# Nanobody swaps against RuvA

The target is the Holliday junction branch migration complex subunit RuvA, from Alphaproteobacteria.

Target sequence: MIAQLSGRLVSADLTNLILDVQGVGYLIHATGRTLAQIGQPGDMVTLVTELLVREDSLTLYGFKDTAEQAAFRMLQTVQGVGAKAALSILTTLPADELSQAILAGDKAMVSRADGIGPKLAQRIINELAHKLPASLNTGPAPFDLASAGGLEGCG

Starting nanobody, numbered sequentially like the target: QVQLQESGGGSVQAGGSLKLSCAASGRTSNLFFIGWFRQAPGQDREFVATILRAGITAYADSVKGRFTISRDNAKNTGYLQMNSLKPEDTAVYYCAAGQGPVTVPLRKDWYWGQGTQVTVSS

The two are predicted to dock like this:
Amino acid sequence: MIAQLSGRLVSADLTNLILDVQGVGYLIHATGRTLAQIGQPGDMVTLVTELLVREDSLTLYGFKDTAEQAAFRMLQTVQGVGAKAALSILTTLPADELSQAILAGDKAMVSRADGIGPKLAQRIINELAHKLPASLNTGPAPFDLASAGGLEGCG
Amino acid sequence: QVQLQESGGGSVQAGGSLKLSCAASGRTSNLFFIGWFRQAPGQDREFVATILRAGITAYADSVKGRFTISRDNAKNTGYLQMNSLKPEDTAVYYCAAGQGPVTVPLRKDWYWGQGTQVTVSS
């Protein structure tokens, strides 16, 4: 089941937006790329959403599509990559370009993201190179019933 | 000024089920979320599940696939269906709720129930 939220755009800045959903303002964190393309105040917007809960906070993340969400989740499987770092990487590289950088071993491309140094960029490449066919599918889908992307609460 | 009353706790054998309820009263308009936390003896309180007014849910990894959170906005009541219970689920379960949007993320602004005991015997 894909969790999503639809509402009227109230405002957007460089790191988040506010969506009016039935009279309630939702603060949603998103990639800079998604925020740049989000539209104008008053537009109806639909985002794929993920809710992350910590002991002292509820944080809602929004994505333009399920591919961006899948990349966000996959990046966080790497030690040292949290939600902030994952958004930073996806602000710099859309999911398909991130795939290409990982497959090419292009550490410099990954380290363009704010907060991503050379050591962390290399770790991202090393740990994710074997996961790409299962998560980010960039060509004709291979047959694999077990690898279909799924959306279940926060991952 | 919201009061939360939990019910439905008790003792069950491993593999059993319980359903917890959290009834909100007072100034309950616009409760943004209803959620559950739990605390086992000698441990910090940990997140279990939450549901936003719009129906968005999140679960702790330890309960995912076994627990289901729901809410009835008209009754201002949240529910936690707990299936396939394990001895490690034994804890006091606390309901939490908040009226603030996610733009005020500190749990100090949350309302808490008194807790209900859940005990799972092996």

All structures and binding effects described here are computed, and none has been measured.

## Ala58→Val

What does Ala58→Val do in the nanobody's CDR2 loop?

Prediction: It comes out behind the starting design. Valine adds a branched, nonpolar side chain, but the nanobody cannot be placed reliably on RuvA with either residue, so no contact explains the drop.

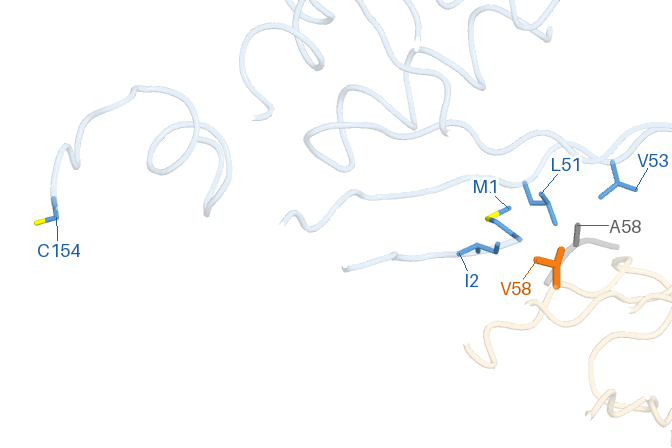
Ala58→Val near target Met1, Ile2, Leu51, Val53 and Cys154, with the old side chain gray, the new one orange and target residues blue. These views use one predicted model apiece and draw its polar contacts as dashes; the description keeps to bonds found in a majority of the models.

## Leu106→Pro

How does the nanobody fare with Leu106→Pro in CDR3?

Prediction: This variant falls behind the start. Proline restricts the backbone and removes a hydrogen-bond donor, but with the binding position still uncertain, the cause is unknown.

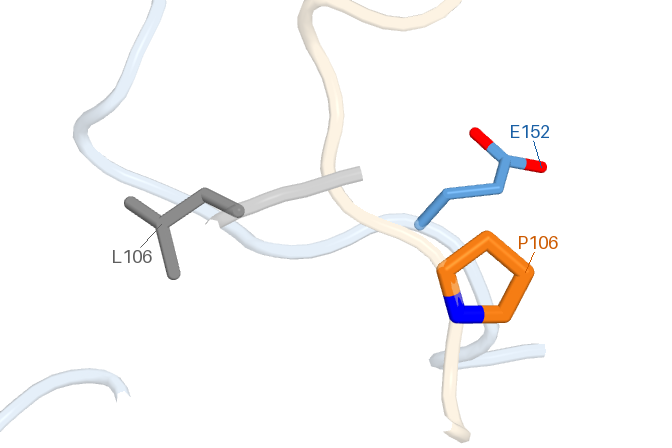
Leu106→Pro near target Glu152, with the old binder overlaid on the new pose.

## Ile56→Ser

What follows from Ile56→Ser in the nanobody's CDR2?

Prediction: The starting design stays ahead. A hydrophobic side chain becomes small and polar, and neither version docks clearly enough to show what that costs.

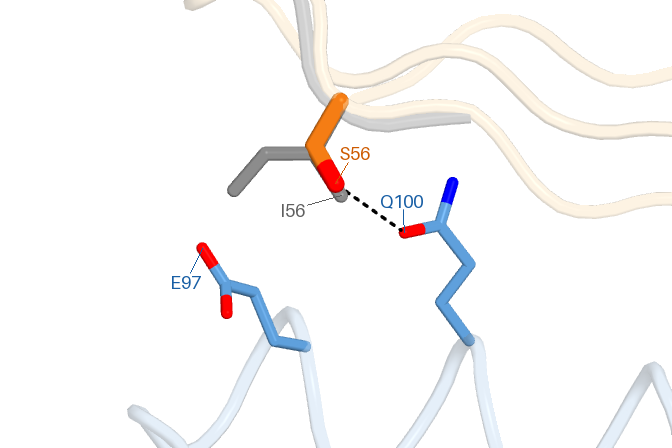
Ile56→Ser near target Glu97 and Gln100, with the old binder overlaid on the new pose.

## Phe33→Leu and Thr57→Arg

What happens when the nanobody takes Phe33→Leu in CDR1 and Thr57→Arg in CDR2?

Prediction: The pair comes out about level with the start and is not kept. Removing an aromatic ring and adding a positive charge leaves the docking unresolved.

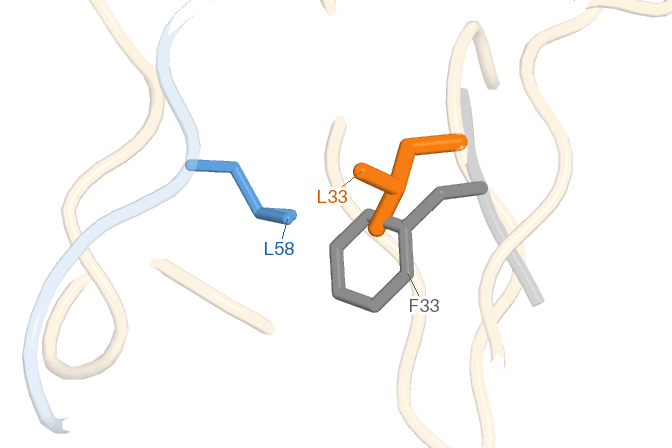
Phe33→Leu beside target Leu58.

## Thr57→Pro

What is the effect of Thr57→Pro in the nanobody's CDR2?

Prediction: It ends up behind the start. Proline removes a hydroxyl group and stiffens the loop, but there are no trustworthy contacts to interpret.

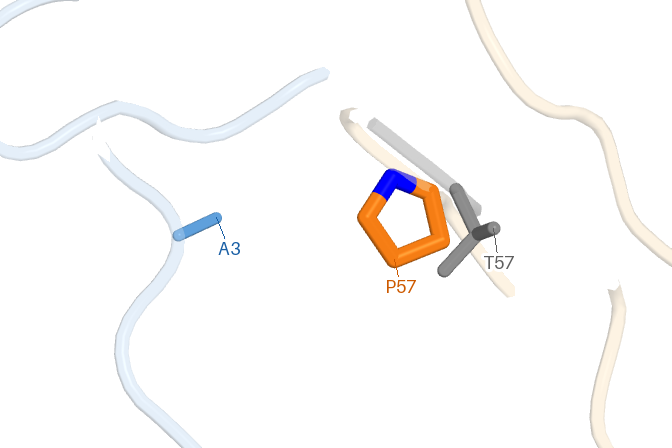
Thr57→Pro beside target Ala3.

## Phe33→Gly and Pro101→Ser

How do the nanobody swaps Phe33→Gly in CDR1 and Pro101→Ser in CDR3 fare together?

Prediction: They come out behind the start. Both allow more backbone movement, though the model finds no dependable interface and neither swap can be blamed alone.

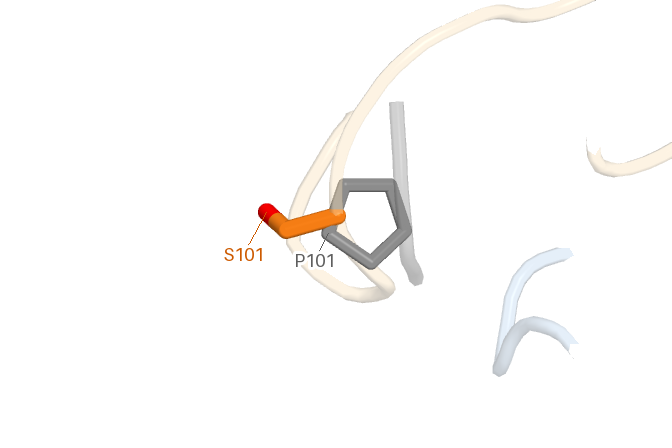
Pro101→Ser, with the old binder overlaid on the new pose and no target residue close enough to draw.

## Leu52→Tyr

What does Leu52→Tyr change in the nanobody's CDR2?

Prediction: The variant trails the start. Tyrosine brings a larger ring and a hydroxyl group, but the nanobody's placement remains too uncertain to say why it loses.

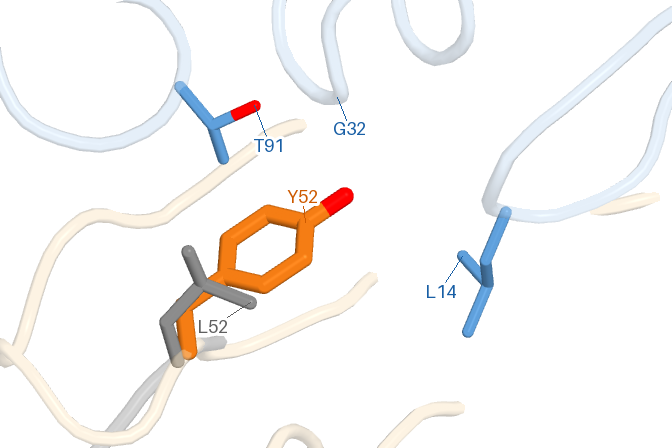
Leu52→Tyr near target Leu14, Gly32 and Thr91, with the old binder overlaid on the new pose.

## Thr50→Leu

Where does Thr50→Leu, in CDR2, leave the nanobody?

Prediction: It comes out ahead and becomes the best design so far. The nanobody, previously without a clear position, now docks with its Leu50 against Leu58 on a target strand. Replacing a short, polar side chain with a longer hydrophobic one plausibly gives it an anchor on this nonpolar surface.

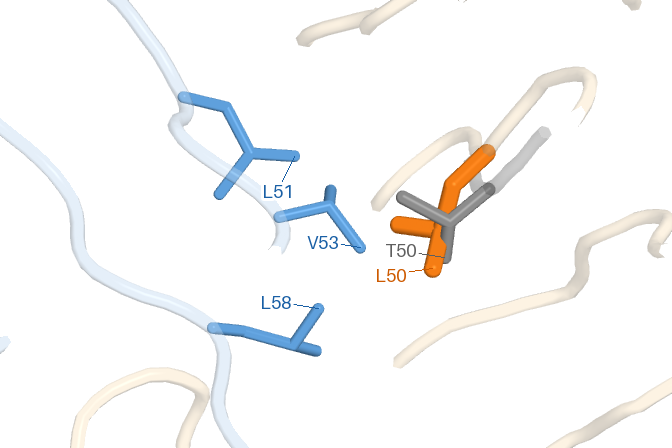
Thr50→Leu among target Leu51, Val53 and Leu58.

## Phe32→Trp

What comes of adding Phe32→Trp in the nanobody's CDR1?

Prediction: This swap falls behind the Leu50 design. The nanobody's Phe32 rests against target Val24 and Tyr26, whereas with tryptophan the docking becomes uncertain again. The larger double ring may be too bulky for this spot.

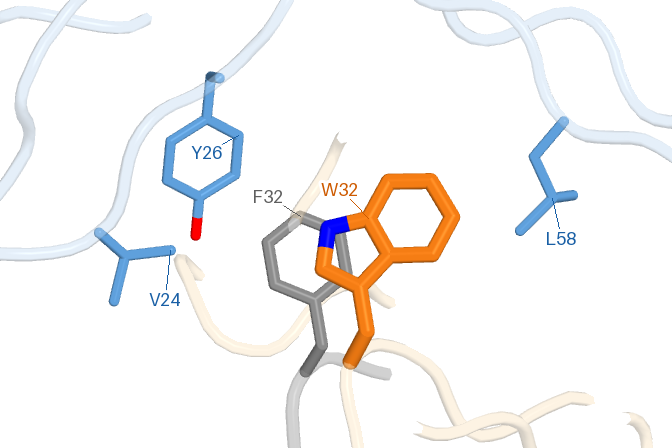
Phe32→Trp near target Val24, Tyr26 and Leu58.

## Arg53→Ser and Pro105→Lys

How does the nanobody respond to Arg53→Ser in CDR2 with Pro105→Lys in CDR3?

Prediction: The pair comes out ahead, and both swaps are carried forward. The nanobody's Arg53 only grazes target Val24 and Tyr26, while Ser53 hydrogen-bonds to Tyr26 through both its side chain and its backbone. A short side chain may let the loop draw closer, since nanobody Leu52 now also lies against Tyr26.

Nanobody Pro105 rests on target Ser57, whereas Lys105 only brushes His29, Asp56, Ser57 and Leu58. Nanobody Ile56 also loses touch with target Leu60. The new hydrogen bonds are an appealing explanation, but neither swap is tested alone.

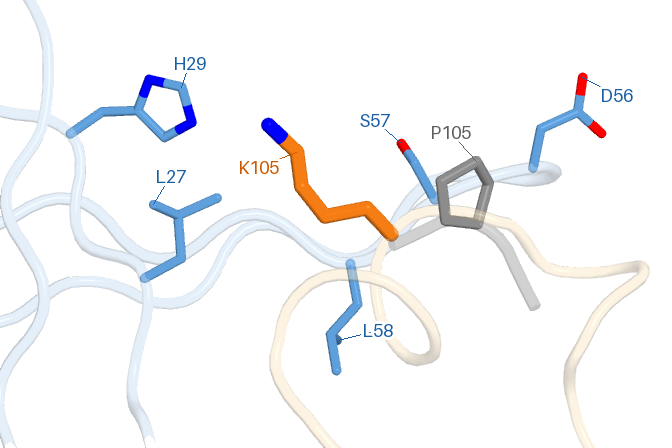
Pro105→Lys near target Leu27, His29, Asp56, Ser57 and Leu58.

## Pro101→Arg and Arg107→Lys

What do Pro101→Arg and Arg107→Lys do in the nanobody's CDR3?

Prediction: Together they land behind the best design so far. The nanobody's Pro101 sits against target Gly25, but Arg101 finds no lasting partner. Its Lys107 keeps arginine's contact with target Asp56 while losing the hydrogen bond to the Glu55 backbone. Either loss could account for the result.

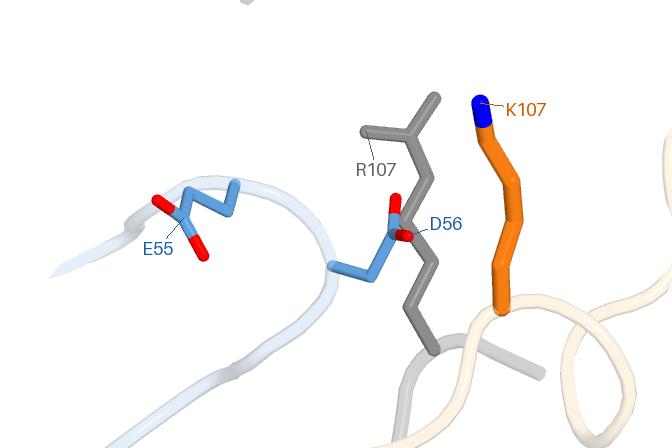
Arg107→Lys beside target Glu55 and Asp56.

## Phe33→Gly and Leu106→Ile

What results from pairing the nanobody's Phe33→Gly in CDR1 with Leu106→Ile in CDR3?

Prediction: The variant is roughly even with the best design so far and is set aside. Glycine gives up the contact that nanobody Phe33 makes with target Leu58. Meanwhile, nanobody Ile106 settles against target Asp56 and Leu58 and forms a backbone-to-backbone hydrogen bond with Asp56, which Leu106 only skims. Nanobody Ile56 also reaches target Leu51. The gains and the loss may cancel.

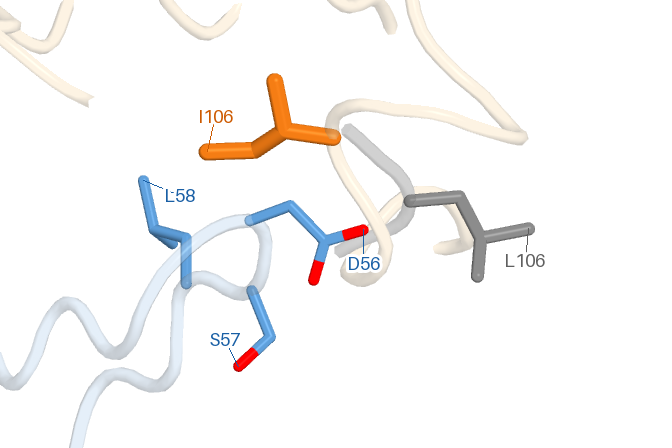
Leu106→Ile near target Asp56, Ser57 and Leu58.

## Phe32→Leu

How does Phe32→Leu play out in the nanobody's CDR1?

Prediction: Leucine comes out ahead and is kept. The nanobody's Phe32 touches target Val24, Tyr26 and Leu58, and Leu32 holds on to Val24 and Tyr26, so added contact does not explain the gain. Taken with the tryptophan variant, this suggests that a smaller hydrophobic side chain fits the site more comfortably.

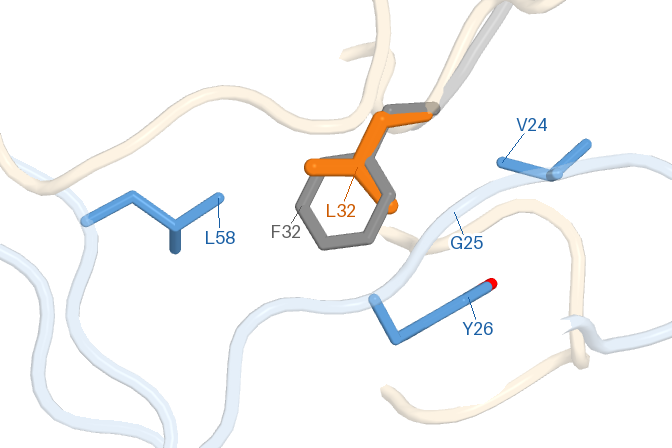
Phe32→Leu near target Val24, Gly25, Tyr26 and Leu58.

## Asn30→Leu and Leu32→Phe

What happens with Asn30→Leu and Leu32→Phe, both in the nanobody's CDR1?

Prediction: The combination drops behind the best design so far. Nanobody Asn30 lightly touches target Gly23, Val24 and Gly25, while Leu30 only brushes Val24. Phe32 meets target Val24 and Tyr26, just as Leu32 does. Elsewhere, nanobody Pro101 loses target Gly25, and nanobody Ile56 gains target Leu60.

Restoring phenylalanine undoes a swap that helped by itself, which probably explains at least part of the drop. The effect of Leu30 remains unclear.

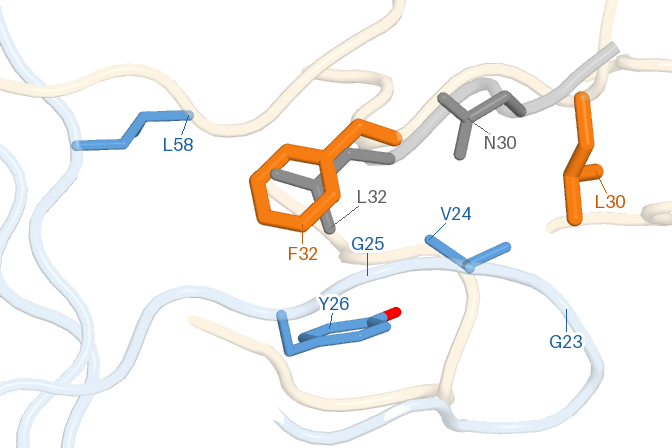
Leu32→Phe and Asn30→Leu near target Gly23, Val24, Gly25, Tyr26 and Leu58.

## Pro101→Gly and Arg107→Lys

How does the nanobody do with Pro101→Gly and Arg107→Lys in CDR3?

Prediction: This variant moves ahead, and both swaps stay. Nanobody Pro101 simply leans on target Gly25, whereas Gly101 forms a backbone-to-backbone hydrogen bond with it. Glycine's flexibility and free backbone NH may make that pairing easier.

In the best design so far, nanobody Arg107 only rests against target Glu55. Lys107 contacts both Glu55 and Asp56 in that acidic loop and hydrogen-bonds to their backbones. The same lysine swap fell behind alongside Arg101, which points toward position 101 as the difference, although position 32 has also changed since then.

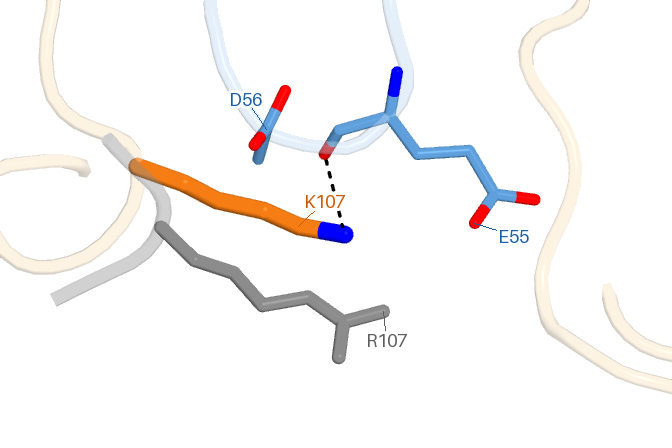
Arg107→Lys next to target Glu55 and Asp56.

## Ser53→His and Gly100→Ala

What is the outcome of the nanobody's Ser53→His in CDR2 with Gly100→Ala in CDR3?

Prediction: The pair comes out far behind the best design so far. Nanobody His53 lies against target Val24 and lacks Ser53's hydrogen bonds to Tyr26. Nanobody Ala100 presses on target Gly25, which Gly100 only grazes, and the hydrogen bonds from nanobody Asn30 and Gly101 to the Gly25 backbone disappear.

Added bulk seems to disrupt the close polar pairing along this target strand, though the two swaps cannot be judged separately.

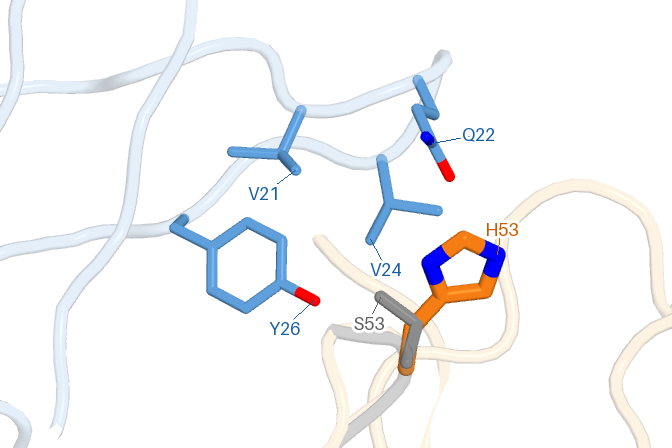
Ser53→His near target Val21, Gln22, Val24 and Tyr26.

## Val102→Tyr and Leu106→Ile

What do Val102→Tyr and Leu106→Ile do together in the nanobody's CDR3?

Prediction: They come out ahead and are both carried forward. Nanobody Val102 makes only glancing contact with target Ile18 and Leu27. Tyr102 spreads over target Val10, Asp20 and Gly25 and hydrogen-bonds to the backbones of Gly23 and Val24. A broad ring with a polar tip appears to suit this mixed surface.

Nanobody position 106 shifts from brushing target Asp56 to resting on Leu27. Nanobody Lys107 loses its hydrogen bonds to the acidic loop and its contact with Asp56, while framework Phe37 now meets target Glu55 and CDR3 Trp110 meets target Asp56. With so much rearranged, the gain belongs to the pair.

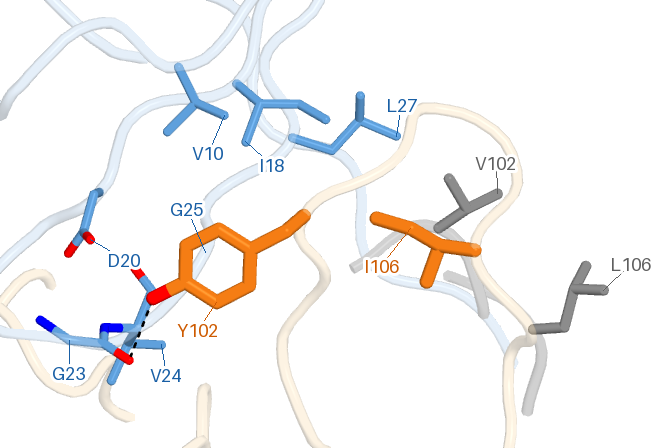
Val102→Tyr and Leu106→Ile near target Val10, Ile18, Asp20, Gly23, Val24, Gly25 and Leu27, with the old binder overlaid on the new pose.

## Ile56→Leu

What does Ile56→Leu do in the nanobody's CDR2?

Prediction: It finishes about level with the best design so far, so isoleucine stays. The nanobody's Ile56 contacts target Ala3, Leu5 and Leu51, while Leu56 keeps only Ala3. The lost contacts have little apparent cost, suggesting some tolerance for side-chain shape here.

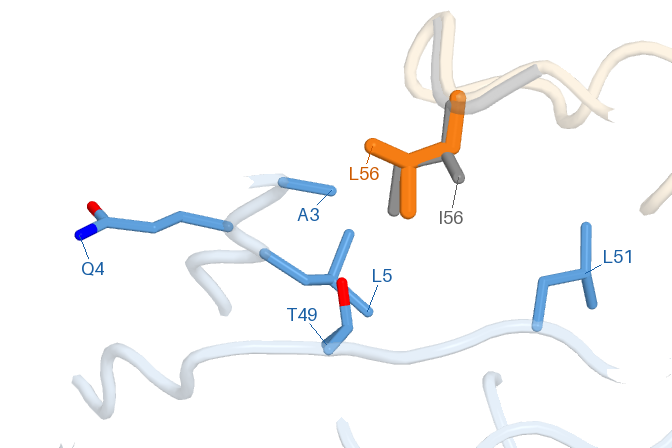
Ile56→Leu near target Ala3, Gln4, Leu5, Thr49 and Leu51.

## The overall best design

The best design carries Phe32→Leu, Thr50→Leu, Arg53→Ser, Pro101→Gly, Val102→Tyr, Pro105→Lys, Leu106→Ile and Arg107→Lys. It comes out far ahead of the start in the prediction, with a confidently modelled interface.

Final sequence: QVQLQESGGGSVQAGGSLKLSCAASGRTSNLLFIGWFRQAPGQDREFVALILSAGITAYADSVKGRFTISRDNAKNTGYLQMNSLKPEDTAVYYCAAGQGGYTVKIKKDWYWGQGTQVTVSS

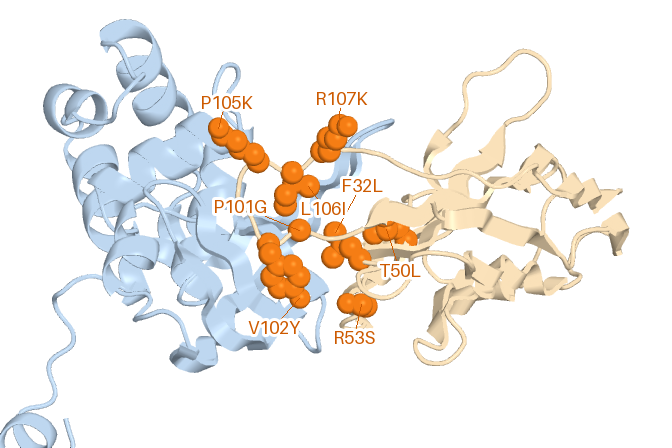
The whole final complex, with the target pale blue, the nanobody pale orange and side chains that differ from the start shown as orange spheres.

## What RuvA wants from a binder

The predictions favor hydrophobic side chains over the target's strands. Nanobody Leu50 covers target Val53 and Leu58, and Leu32 meets target Val24, Tyr26 and Leu58. These leucines have the clearest support, since each helps as a single swap. Around them, nanobody Phe33, Phe47, Leu52, Ile56 and Ala58 extend the nonpolar contact toward target Ala3, Leu5 and Leu51, while Val104 and Ile106 cover target Leu27.

They also favor close hydrogen bonding along target Gly23 to Tyr26. Small residues suit nanobody positions 53 and 101: Ser53 and the Ala54 backbone bond to target Tyr26, while Gly101 and Asn30 bond to the backbone of target Gly25. Nanobody Tyr102 adds both a ring contact and backbone bonds. The swaps at 53, 101 and 102 each arrive with a partner, so their individual worth is less certain. The target's acidic Glu55 and Asp56 end up against nanobody Phe37 and Trp110, with no clear need for a charged partner.

The predictions argue against large aromatic rings at nanobody position 32, against Arg101 combined with Lys107, and most strongly against enlarging positions 53 and 100 together, which costs the hydrogen bonds to target Gly25 and Tyr26.